User: The target is bacterial holo-[acyl-carrier-protein] synthase: MQTAHIGTDIIEISRIRKAIKAHSQRILNKIFTKREQEYCLSLTNPYPSFAARFAAKEAVAKALGTGIGKVVRWKDIEILKSSKHPEVYLPERVYKELGISKVLLSISHSREYATAVAVTLI
The starting nanobody is: DVQLVESGGGLVQAGGSLRVSCAASGRTSSIDVMGWFRQAPGKEREFVAAIMLSIERTYYADSVKGRFTISRDSAKNTVYLQMNSLKPEDTAVYYCAADTTTLGRMPRDEEAYDYWGQGTQVTVSS

Predicted starting complex, target first:
């Protein structure tokens, strides 16, 4: 039996906005999948949603125990909207390598901050 | 072309502090991530800390969290690693690294870094 692990992250939305404005498509392609970019850019104000997905990827990587690196890369973690809550998509190899069955995610943002909490289940 | 020069290494007693720095020169405008790695004798090089300049986000290895702080001087292309509460296990050659490519930015993955300094020795005596 293995216990669930938890990860959390928070980031100022302005940091994401500034980075995207300064680096444009380069930073978008570095961190976000095409589907994530298409969804966020469809919004009148995309920056809270980008910031929330950045925080979500960090929180998931922390809950997995790896951080963002060789085992789990930025775009290996895909956060897509569903009717009830954000959904986390990971490659099957990550589930198998780390021995996890599911990742739960919650995200929220204010005008200034985006935050995420991730829980891994065995 | 980016050149990285580390400085500030030395000998320090356990519990002490030391600050190492890494000065970047050349085509520095393309640098996005700067990081510190270390290699102790007989061990593999390991991640210590990194700063992603575009988002101003810092990352730390668990073994150094709360003791080490990475920072940068925005007026210079220089990053610092403030090392407090040093332990003999922190003894290593500390390498500065930089990523200037459009490849994925994996702060903890040494293979993601394009440029490396020659290292500076930090020795922590007991």
């Amino acid at each position: 039996m293995q216990t669930a692990h938890i990860g959390t992250d928070i980031i100022e939305i302005s940091r994401i906005r500034k980075a995207i404005k300064a680096h444009s498509q380069r930073i978008l392609n570095k961190i976000f999948t095409k589907r994530e970019q298409e969804y966020c850019l469809s919004l009148t104000n995309p920056y809270p949603s980008f910031a929330a997905r950045f925080a979500a990827k960090e929180a998931v990587a922390k809950a997995l125990g790896t951080g963002i690196g060789k085992v789990v890369r930025w775009k290996d973690i895909e956060i897509l909207k569903s009717s009830k809550h954000p959904e986390v998509y990971l490659p099957e190899r990550v589930y198998k390598e780390l021995g996890i069955s599911k990742v739960l995610l919650s995200i929220s943002h204010s005008r200034e901050y985006a935050t995420a909490v991730a829980v891994t289940l065995i | 072309d980016v050149q990285l020069v580390e400085s500030g290494g030395g000998l320090v007693q356990a519990g002490g502090s030391l600050r190492v720095s890494c000065a970047a020169s050349g085509r520095t405008s393309s640098i996005d991530v700067m990081g510190w790695f270390r290699q102790a004798p007989g061990k593999e090089r390991e991640f210590v800390a990194a700063i992603m300049l575009s988002i101003e986000r810092t990352y730390y290895a668990d073994s150094v969290k709360g003791r080490f702080t990475i920072s940068r001087d925005s007026a210079k292309n220089t990053v610092y690693l403030q090392m407090n509460s040093l332990k003999p296990e922190d003894t290593a050659v500390y390498y500065c690294a930089a990523d200037t490519t459009t490849l994925g930015r994996m702060p903890r993955d040494e293979e993601a870094y394009d440029y490396w300094g020659q290292g500076t020795q930090v020795t922590v005596s007991s």
Where is the site?

Model: It spans the target's D9–I11 strand, helical residues including R15, I16, H23, R26, I27, K30, F54, E58 and W74, and loop residues T66–K70 and R73. Both chains are numbered sequentially, without antibody numbering. Every structure and outcome here is predicted, not measured.

User: In the first round, does the nanobody bind better or worse with S54D/R108A/D109L?

Model: Worse, by prediction. Neither it nor the start has a reliable placement, so contacts cannot explain these CDR2 and CDR3 substitutions. The start remains the working design.

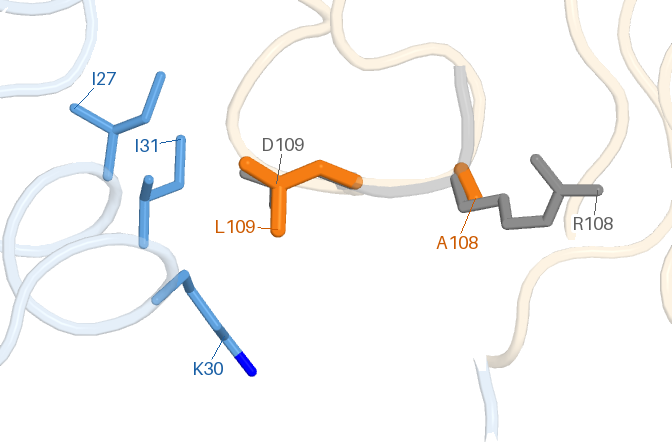
D109L and R108A near target I27, K30 and I31, with the old binder overlaid on the new pose (old side chains gray, new orange, target blue). These views use one predicted model apiece and draw its polar contacts as dashes; some don't hold up in repeat predictions, and the text doesn't count them.

User: Does R105Y/R108Y enhance binding?

Model: Yes, predicted binding improves greatly, and both substitutions stay. A defined pose emerges: in CDR3, Y105 rests against target K30, I31 and W74, hydrogen-bonding to W74 through backbone, while Y108 covers target G67. Shedding two positive charges may suit this basic surface.

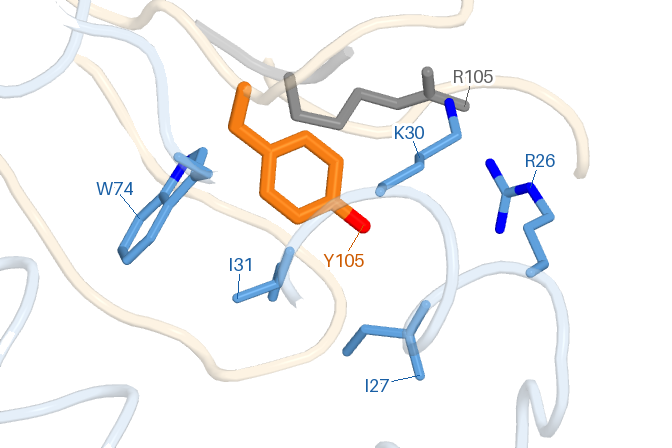
R105Y beside target R26, K30, I31 and W74.

User: I need at least the working design's binding. Does S54F/M106F/D109Y clear that bar?

Model: No, it is predicted to fall far short. Binder S54 grazes target A19, H23 and I27, while M106 and D109 lie against target G69 and K70. With three aromatics there, the pose becomes uncertain, and no single culprit emerges.

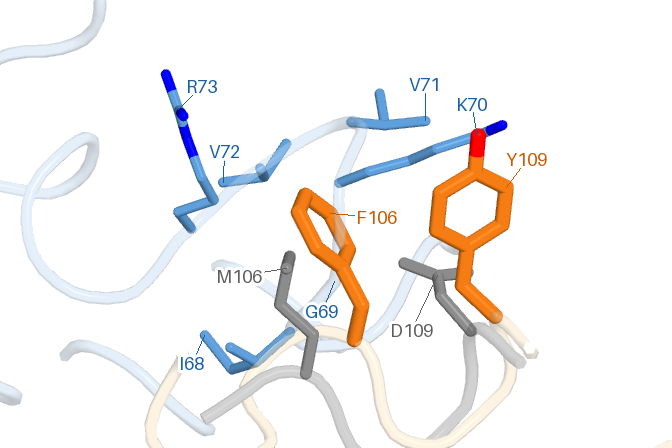
M106F and D109Y overlaid on the earlier pose, near target I68–R73.

User: Would S30Y/T102Y/Y105W strengthen the grip?

Model: No, the modelled grip weakens sharply, leaving no dependable pose. CDR1's S30 has a backbone hydrogen bond to target R26, T102 brushes target K30, and Y105 sits against target I31 and W74. Larger rings may crowd this patch.

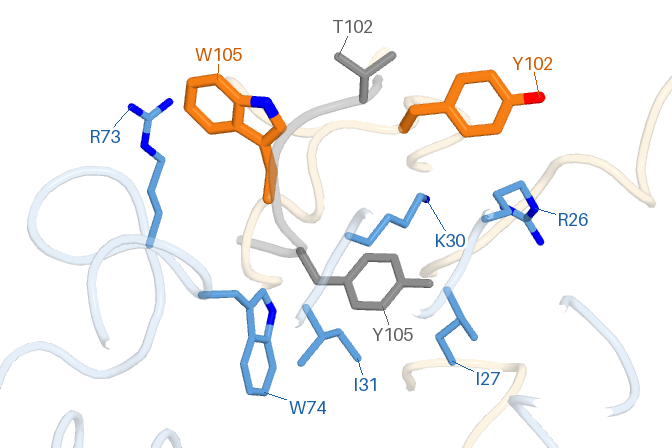
Y105W and T102Y near target K30, I31 and W74.

User: Is I55V/Y108W/D109L better or worse?

Model: Much worse in the prediction, with no trustworthy placement. Binder I55 nestles among target I16, I27 and F54, a hollow valine might underfill. Leucine also lacks D109's means of hydrogen-bonding to target K70's backbone, and tryptophan adds bulk by target G67.

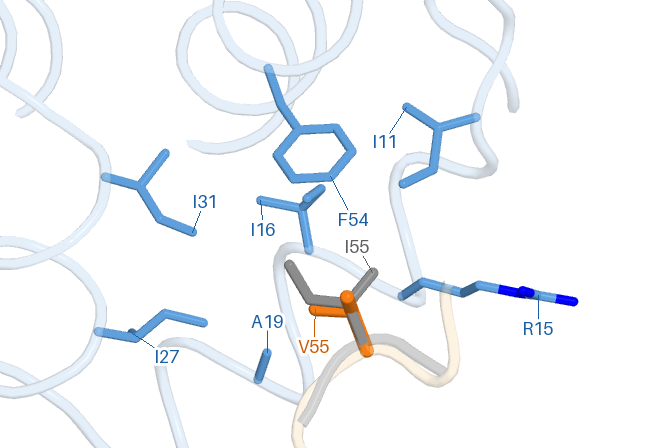
I55V overlaid on the earlier pose, among target I16, I27 and F54.

User: Does S30F/R57Q/Y108W improve binding?

Model: No, computed binding drops steeply and the pose is unresolved. CDR2's R57 forms salt bridges with target D9 and E58, which neutral glutamine cannot. That is a plausible cause, though the larger rings by target R26 and G67 may contribute.

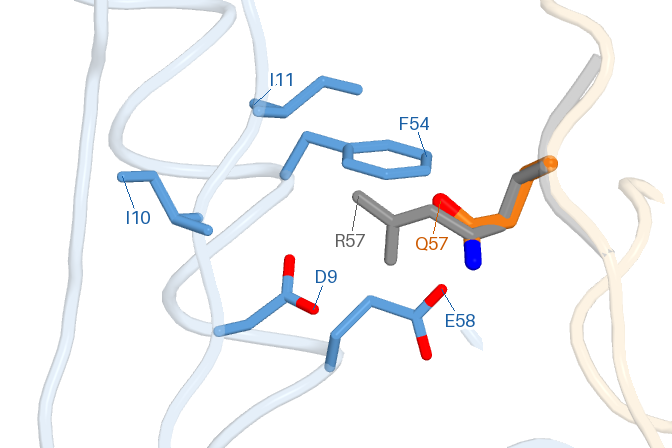
R57Q overlaid on the earlier pose, near target D9, I10 and E58.

User: Does R57A/Y59F/G104D at least match the working design?

Model: No, it is expected to bind far worse, with no settled pose. It removes R57's charge and the hydroxyl of Y59, which hydrogen-bonds to target E58. It also adds a side chain where G104 skims target K30 and W74.

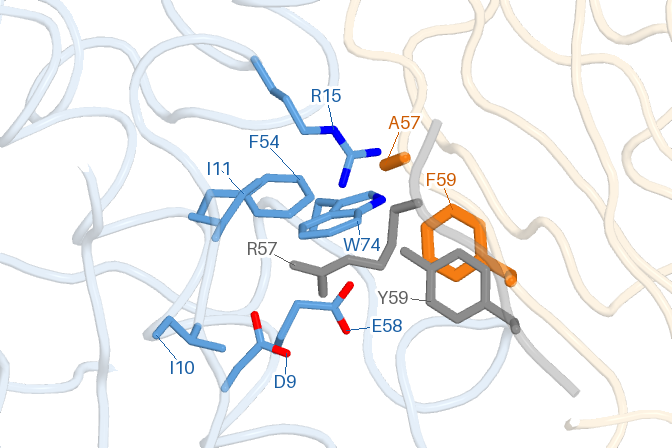
R57A and Y59F near target D9, F54 and E58.

User: Would V33D/S54F/L103N tighten the hold?

Model: Yes, greatly, by prediction, and all three are kept. Binder V33 has no steady contact, whereas D33 forms a salt bridge with target K30, as D99 now does. Binder F54 lies across target H23, R26 and I27, which serine hardly reaches, and N103 grazes target R73.

CDR3 also rearranges: Y105 leaves target K30 and I31, and G104 takes over the backbone bond to target W74. Charge pairing and better filling probably both help.

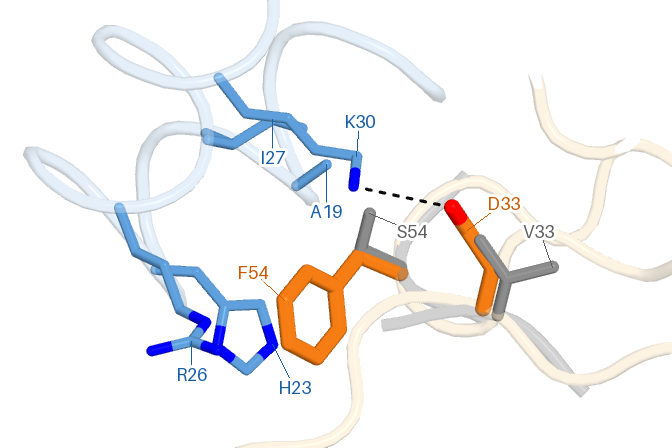
S54F and V33D beside target H23, R26, I27 and K30.

User: How does R57N/P107M/E111Y compare?

Model: It is predicted to be far worse. Binder N57 hydrogen-bonds to target E58 but loses both salt bridges and the bond to target I10's backbone. M107 gives up proline's contact with target W74, and position 111 stays unengaged. All three replacements of R57 accompany large losses, suggesting its charge and reach matter.

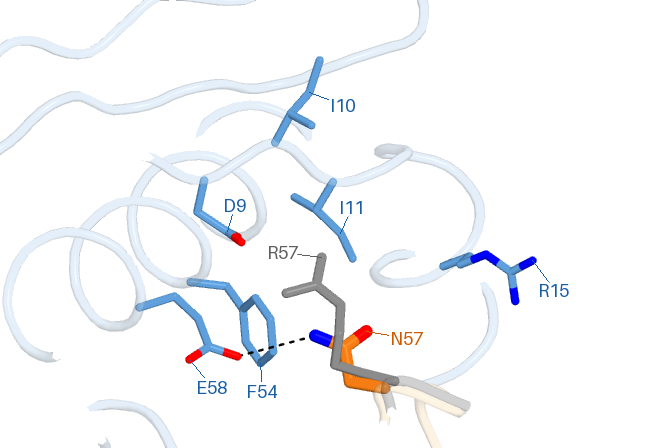
R57N near target D9, I10, F54 and E58.

User: Does F54Y/I55L/G104W enhance binding?

Model: No, modelled binding falls markedly. Binder Y54 keeps target H23 but loses R26 and I27, and W104 leans on target R73 instead of bonding to W74's backbone. These losses may outweigh L55's added contacts with target R15 and A19.

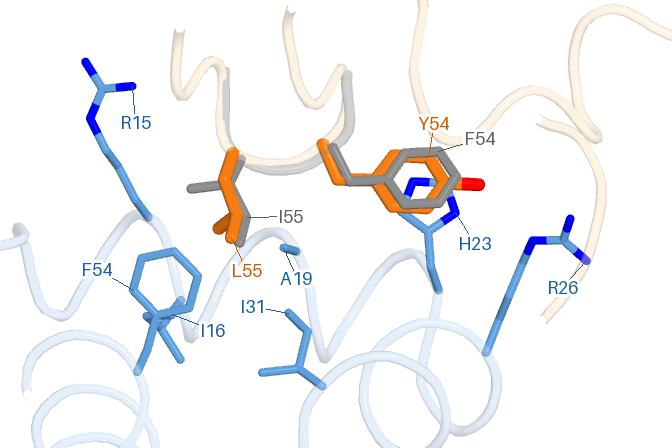
I55L and F54Y near target R15, I16, A19 and H23.

User: Does M106F/D109Y/E111G meet the bar?

Model: Yes, it is predicted to surpass it, and becomes the working design. Binder F106 trades methionine's packing against target W74 for a backbone hydrogen bond. Y109 covers target G69 and K70, where aspartate only skims V71 and V72. Position 111 still has no steady contact.

M106F and D109Y also appear in round three's heavy loss, so their value seems to depend on the surrounding sequence.

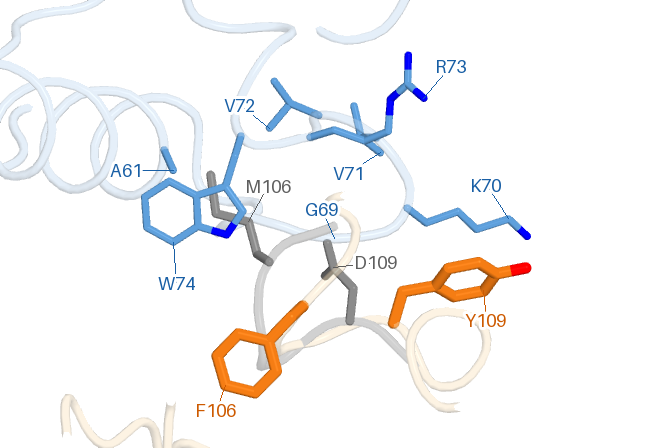
M106F and D109Y beside target G69, K70 and W74.

User: Would D33Y/Y105D strengthen the grip?

Model: No, the expected grip is far weaker. Binder Y33 touches target K30 but forfeits the salt bridge. D105 gains one with target R73 yet loses tyrosine's contact with K70, and Y108's backbone bond to target I68 disappears. The new charge pair apparently cannot compensate.

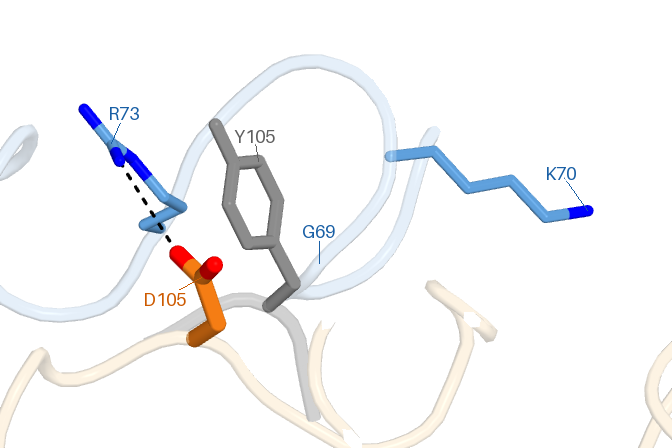
Y105D near target G69, K70 and R73.

User: Better or worse with I55F/Y105R/Y108E?

Model: Worse, in the model. Binder F55 adds contacts with target A19 and I27, but R57 loses its bond to target I10. R105 hydrogen-bonds to the target's loop backbone while bringing like charge near its R73, a possible penalty. E108 keeps the backbone bond to target I68 but loses the ring's packing.

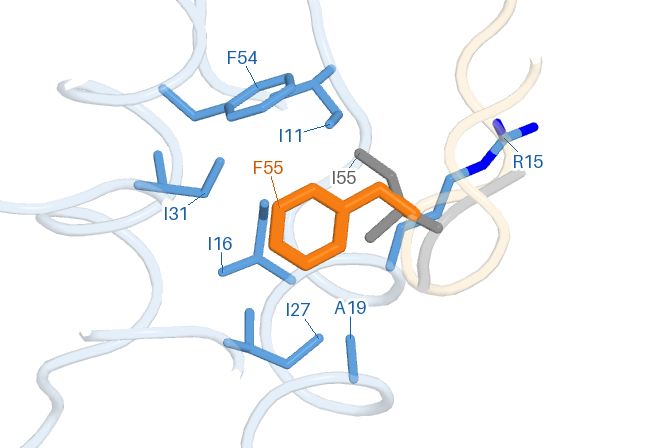
I55F among target I16, A19, I27 and F54.

User: Does F54Q/Y59F/P107T improve binding?

Model: No, predicted binding is greatly reduced. Binder Q54 retains only target H23, F59 loses the hydrogen bond to target E58, and T107 slips off target I68. Both variants containing Y59F fare badly, hinting that the hydroxyl matters.

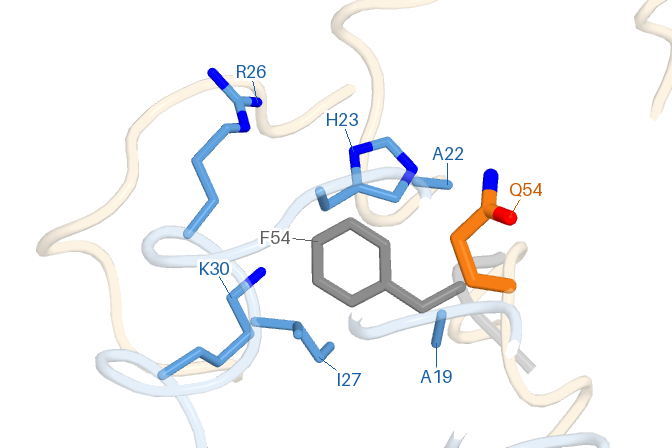
F54Q near target H23, R26, I27 and K30.

User: Does F54I/N103L clear the bar?

Model: Yes, it roughly matches it in the prediction, so the working design stays. Binder I54 meets target A19 and H23, giving up R26, I27 and K30, while neighboring I55 regains target I27. L103 grazes target R73 just as asparagine does. Position 54 thus appears not to require a ring.

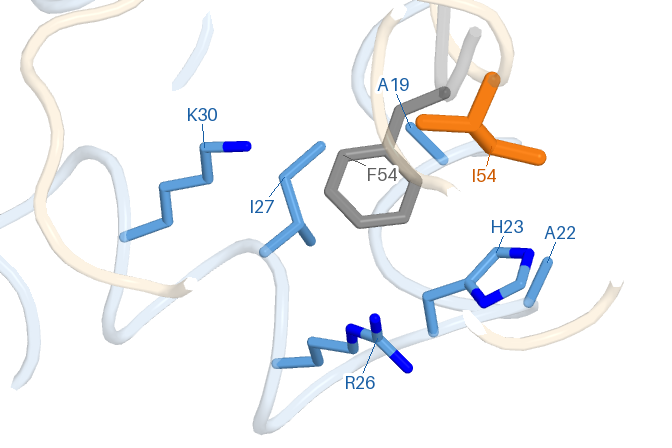
F54I near target A19, H23 and I27.

User: Which design is best overall?

Model: Round eleven's, which has a confident modelled interface and is predicted to bind far better than the start. It carries V33D/S54F/L103N/R105Y/M106F/R108Y/D109Y/E111G.

Its sequence is: DVQLVESGGGLVQAGGSLRVSCAASGRTSSIDDMGWFRQAPGKEREFVAAIMLFIERTYYADSVKGRFTISRDSAKNTVYLQMNSLKPEDTAVYYCAADTTTNGYFPYYEGAYDYWGQGTQVTVSS

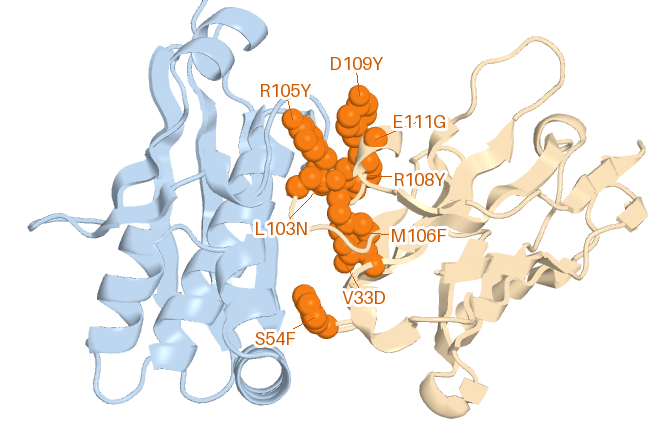
The final complex, with the target pale blue, the binder pale orange and side chains changed from the start as orange spheres.

User: What does this target want from a binder?

Model: The predictions favor acidic binder residues at 32, 33 and 99 around target K30, with D32 also reaching target R26. In CDR2 they favor phenylalanine or isoleucine at 54, isoleucine at 55 against target I16 and F54, and R57 and Y59 facing the target's acidic D9–E58 patch.

In CDR3 they favor G104 and F106 making backbone bonds to target W74, P107 against target I68, and tyrosines at 105, 108 and 109 along the target's G67–R73 stretch.

They disfavor removing R57's charge, D33's charge or Y59's hydroxyl, polar groups at 54, and charges at 105 or 108. Since substitutions always come in groups, each preference is an inference.